User: The target is small ribosomal subunit protein uS9: MTQAASSQRAVYWGTGRRKTAVARVRLVPGTGKLIINDRPGDQYLQYQEALLASVKAPLELLGLENSYDILVRAHGGGVHGQADAIKLGVARALCEVDPANRGPLKTEGYLKRDPRAVERKKYGLRKARKAPQYSKR
The starting design is a 66-residue minibinder: DEDDEELNRAFDEAFAEYFRENAARLAARGIRPEDHDEDDEDEELLDRIMDAALRRFEERRRRRHQ
Where do they meet?

Model: On an arginine-rich stretch of the target's strands, plus nearby loops and helical R92. The binder's two helices lay hydrophobic side chains around target W13 and V22, while its acidic residues pair with the surrounding arginines. All structures and binding effects here are predictions, not measurements. A mutant that improves on the parent sequence becomes the next parent; otherwise its substitutions are dropped.

User: Can you tell me how binding shifts, if at all, with F11L, E38Q, M50D and L54F?

Model: Predicted binding shifts far downward. In the parent, binder F11, M50 and L54 cover the patch around target W13 and R24, and binder E38 pairs with target R18. The mutant cannot be placed reliably. Disrupted hydrophobic packing is plausible, but no single substitution can be blamed.

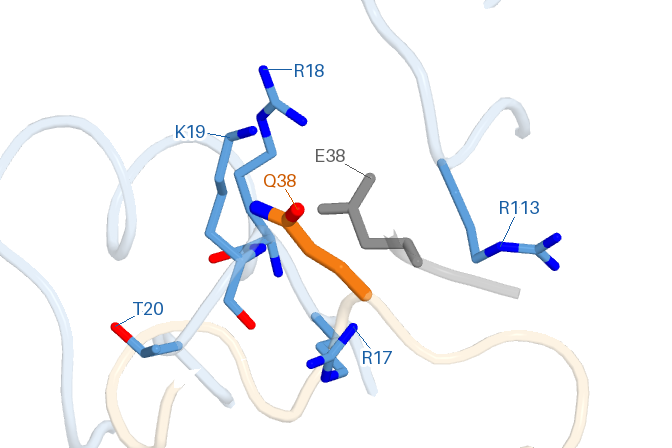
E38Q is overlaid on the parent pose near target R18 and K19, with the old side chain gray, the new one orange and target residues blue. Each close-up shows one of several predicted models, with close polar atoms joined by dashes; the discussion ignores those that don't recur across predictions.

User: Do D12W and R61L improve binding?

Model: No, they make predicted binding much worse. Binder D12 forms a salt bridge with target R73, while binder R61 has no lasting contact. The mutant's pose is uncertain, but losing that bridge is a likely cost.

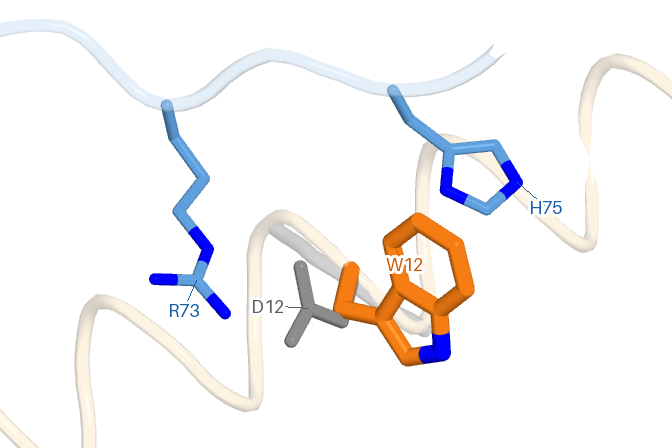
D12W is shown with target R73 and H75.

User: What would you expect L7F and D51I to do to binding strength?

Model: Probably weaken it greatly. Binder L7 only grazes target W13 and R26, and binder D51 pairs with target R24. No dependable pose emerges; the lost charge, the added bulk or both could be responsible.

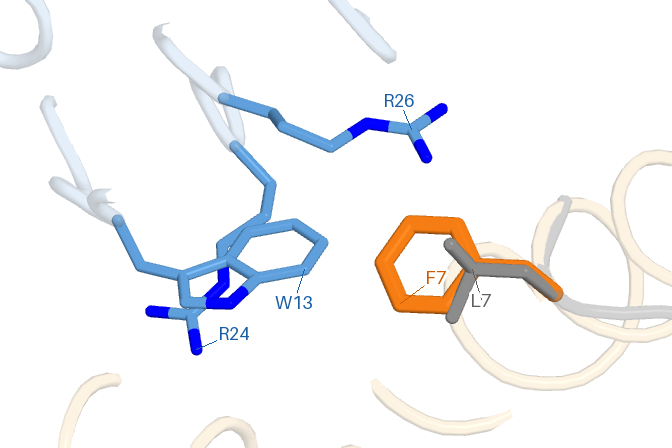
L7F is shown with target W13, R24 and R26.

User: What consequence do D40I and L54Q have?

Model: Modelled binding becomes far weaker, with no clear placement. The substitutions remove an acid that pairs with target R113 and put a polar amide where leucine rests against target W13. Either could matter.

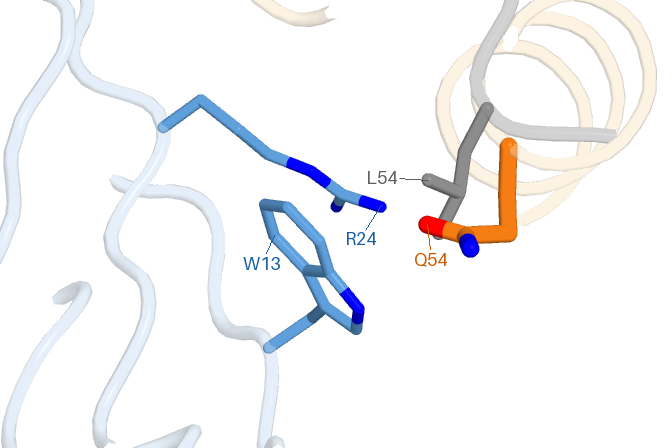
L54Q appears beside target W13 and R24.

User: How does binding shift with F11W, F19E, D51Y and H65R?

Model: Sharply downward in the prediction, leaving the pose unresolved. Binder F11 fits among target W13, R24 and R73, where tryptophan may be too large. F19E puts a charge where a ring meets target T20, V22 and H75, and D51Y removes the acid facing target R24. Binder H65 has no stable contact. These effects cannot be separated.

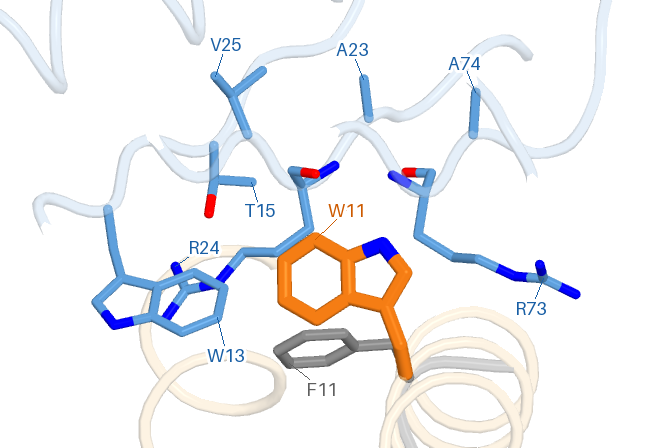
F11W is shown among target W13, R24 and R73.

User: Does L7D improve binding?

Model: No, predicted binding is far worse, and no trustworthy pose remains. The leucine's light touch on target W13 and R26 hardly explains so large a loss. Aspartate may destabilize the binder's first helix.

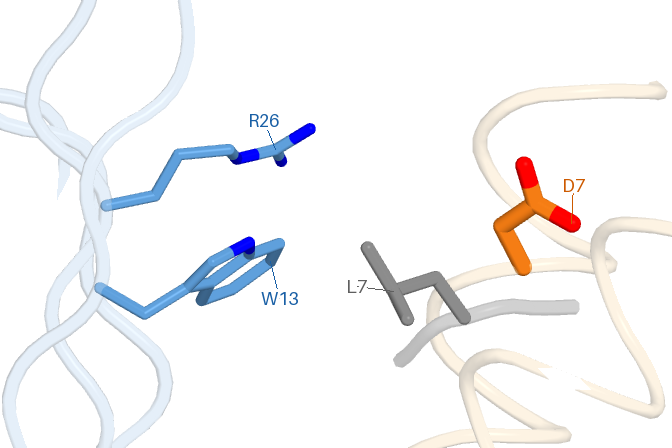
L7D appears near target W13 and R26.

User: What do you expect from E38K, if anything?

Model: Probably nothing much, so the parent sequence stays. In the binder's loop, E38 pairs with target R18 and hydrogen-bonds to the backbone of target K19. Lysine keeps neither contact, suggesting that both are dispensable.

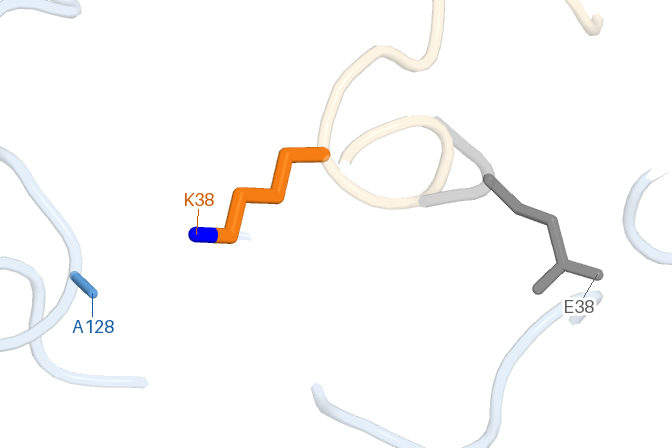
E38K is shown with target A128.

User: What effect does E43P have?

Model: Computed binding becomes much weaker. Binder E43 bridges to target R92 and R113, and the mutant has no reliable placement. Proline removes the charge and may also distort the binder's second helix.

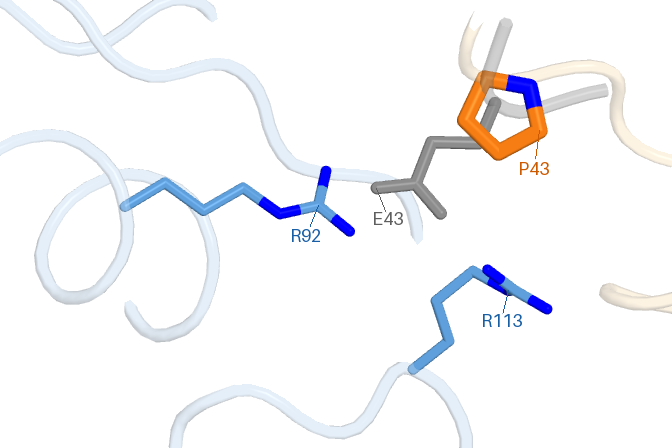
E43P appears beside target R92 and R113.

User: Can you tell me whether binding shifts with D4E?

Model: It is predicted to shift upward, and D4E joins the parent sequence. Either acid, early in the first helix, pairs with target R26; glutamate's extra reach may suit that bridge better. However, it also lies near the like-charged target D38, and binder E38 loses its bridge to target R18, so the contacts do not fully explain the gain.

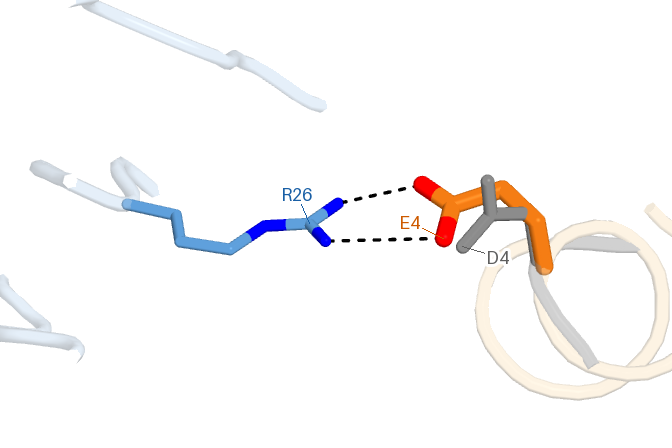
D4E is shown with target R26.

User: Do F19D and D51I improve on that parent?

Model: No, they make modelled binding far worse, without a credible pose. Binder F19 covers target T20 and V22, while binder D51 pairs with target R24. Putting charge on the former patch and removing it from the latter could each hurt.

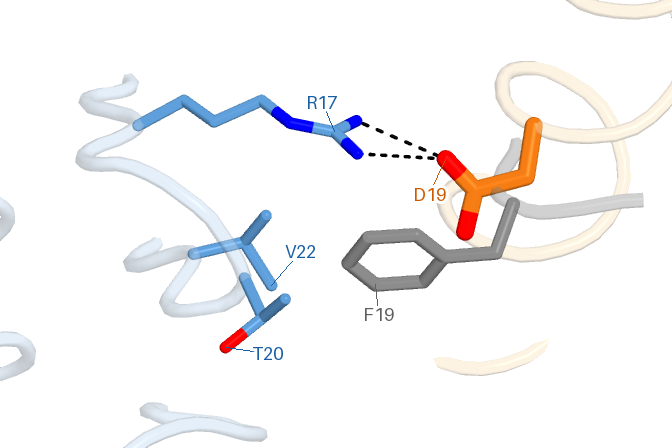
F19D appears near target R17, T20 and V22.

User: What would you expect E4Q and F19W to do?

Model: Probably weaken binding severely. Glutamine cannot keep the salt bridge to target R26, and tryptophan may crowd target T20 and V22, where phenylalanine fits. With the pose uncertain, neither explanation is established.

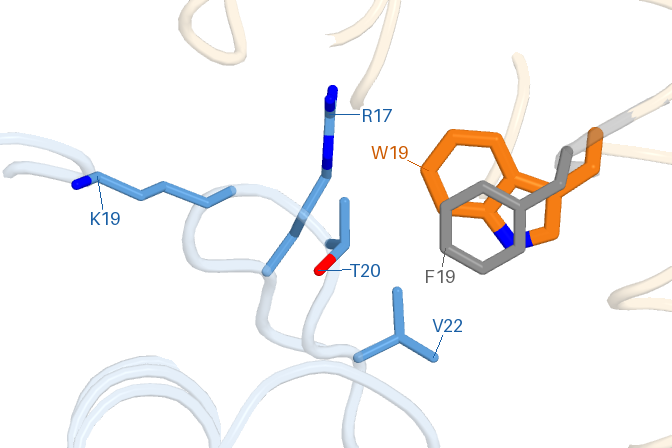
F19W is shown with target T20 and V22.

User: What follows from D35M and D40G?

Model: Predicted binding becomes far weaker, and the pose is unsettled. Binder D35, in the loop, has no persistent partner. Binder D40 pairs with target R113 in the starting design, and glycine there may cost that attraction or loosen the start of the second helix.

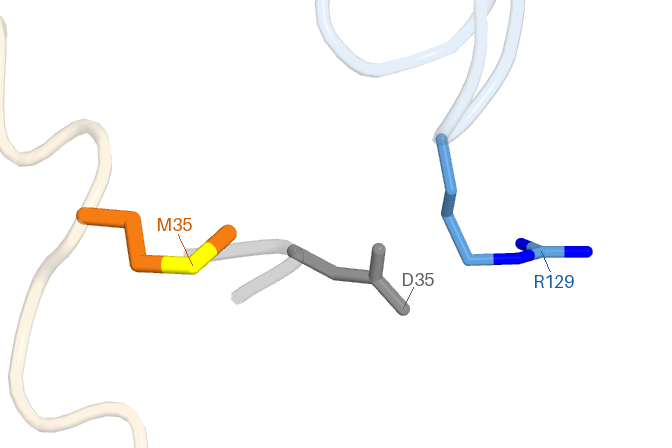
D35M appears with target R129.

User: How does binding shift, if at all, with D42G and E43D?

Model: Upward, by prediction, and both enter the parent sequence. Binder G42 gives up a salt bridge and merely brushes target R17. But whereas binder E43 only leans against target R113 in the D4E parent, D43 forms salt bridges with target R17, R92 and R113. Binder D39 and L46 also gain contacts with target R17. The shorter acid seems to fit this arginine cluster, though this mutant alone cannot assign credit.

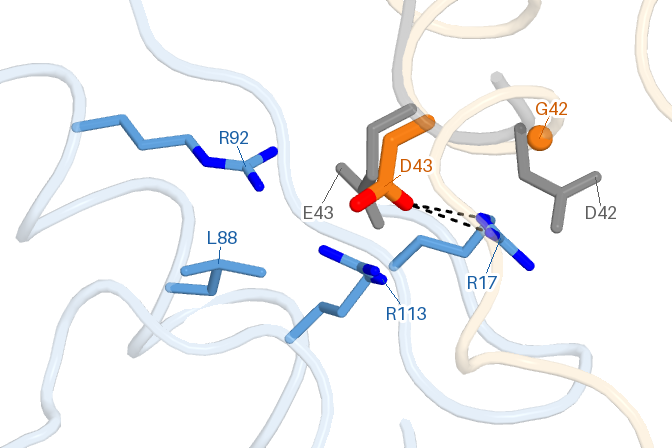
E43D and D42G are shown with target R17, R92 and R113.

User: Does D37E improve binding?

Model: No, it is predicted to be roughly neutral and is not kept. Binder D37 rests against target K19 and hydrogen-bonds to its backbone; glutamate meets target K121 instead, apparently an even trade.

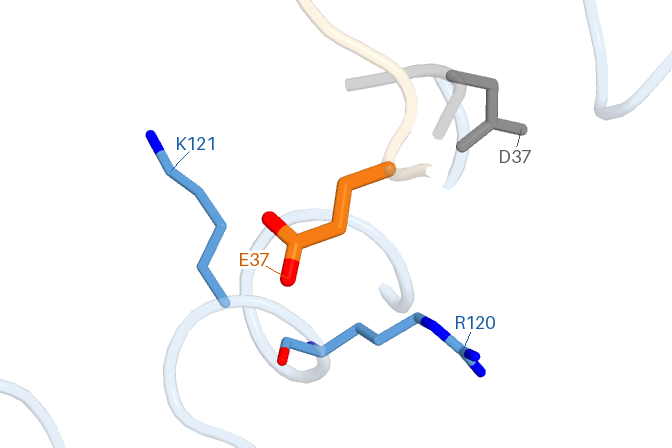
D37E appears near target R120 and K121.

User: What would you expect D43E to do?

Model: Probably weaken binding, so D43 stays. Glutamate still touches target R113 but loses the salt bridges to target R17, R92 and R113. Because binder G42 is unchanged, this isolates a preference for aspartate in this background, probably a matter of side-chain length.

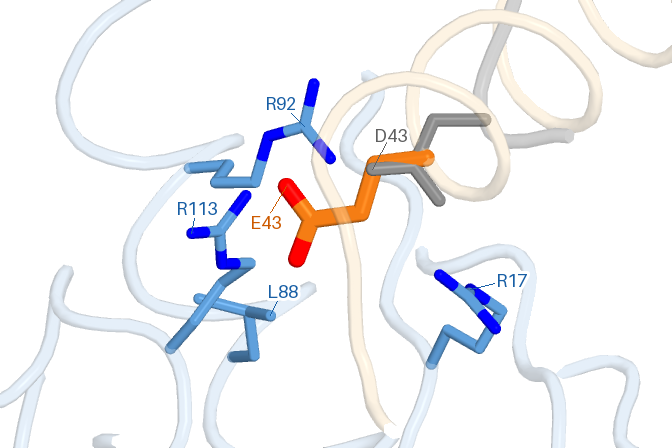
D43E is shown among target R17, R92 and R113.

User: What consequence do F19H, A28P, D47A and R61V have?

Model: Predicted binding becomes stronger, and all four are kept. Binder H19 stays against target V22, gives up target T20 and hydrogen-bonds to target H75, which phenylalanine could only lie against. D47A trades a hydrogen bond with target T15 for a faint contact, and binder Y18 loses its packing with target R17. Binder positions 28 and 61 make no lasting contact before or after. Histidine's new bond may explain the gain, but it is not tested alone.

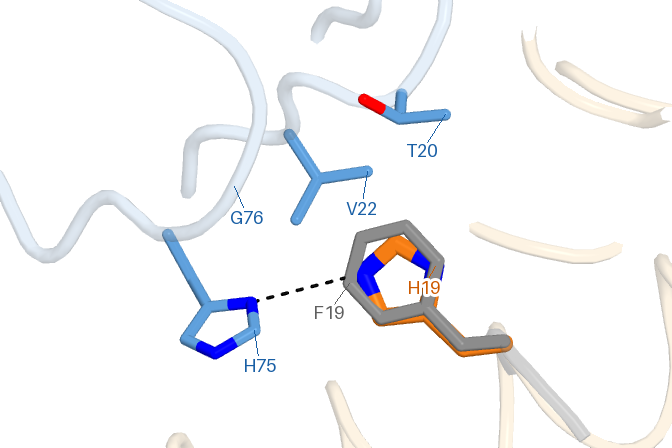
F19H appears with target T20, V22 and H75.

User: Which design is best overall?

Model: The one carrying D4E, F19H, A28P, D42G, E43D, D47A and R61V. It has a confidently modelled interface and is predicted to bind far better than the start: DEDEEELNRAFDEAFAEYHRENAARLAPRGIRPEDHDEDDEGDELLARIMDAALRRFEERVRRRHQ

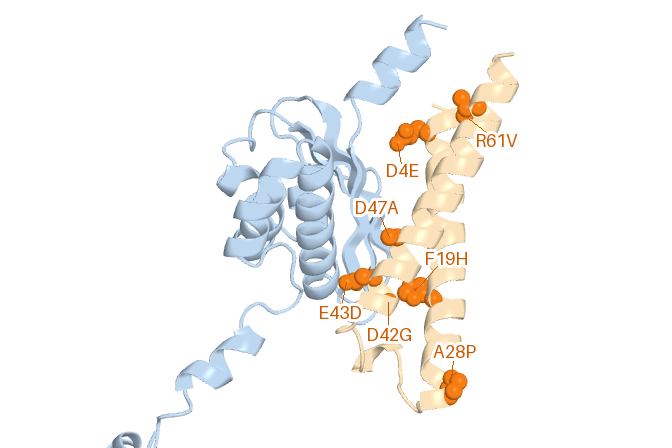
The final complex shows the target in pale blue and the binder in pale orange, with side chains that differ from the start as orange spheres.

User: What does this target want from a binder?

Model: The predictions favor a hydrophobic center ringed by acids. Binder F11 and L54 cover target W13, binder F15, Y18 and L46 gather around target V22, and binder M50 meets target T15 and R24. At binder position 19, phenylalanine or histidine fits.

Around that center, they favor binder E4 facing target R26, D12 facing target R73, D51 facing target R24, and the short acid D43 between target R17 and R92, with binder D39 also engaging R17. Length matters at binder positions 4 and 43, whereas the loop tolerates D37E and E38K.

They argue against aspartate at binder position 7 and proline at 43. More tentatively, since those substitutions come in combinations, they disfavor removing the acids at 12, 40 and 51, or putting acids or bulkier rings into the hydrophobic center.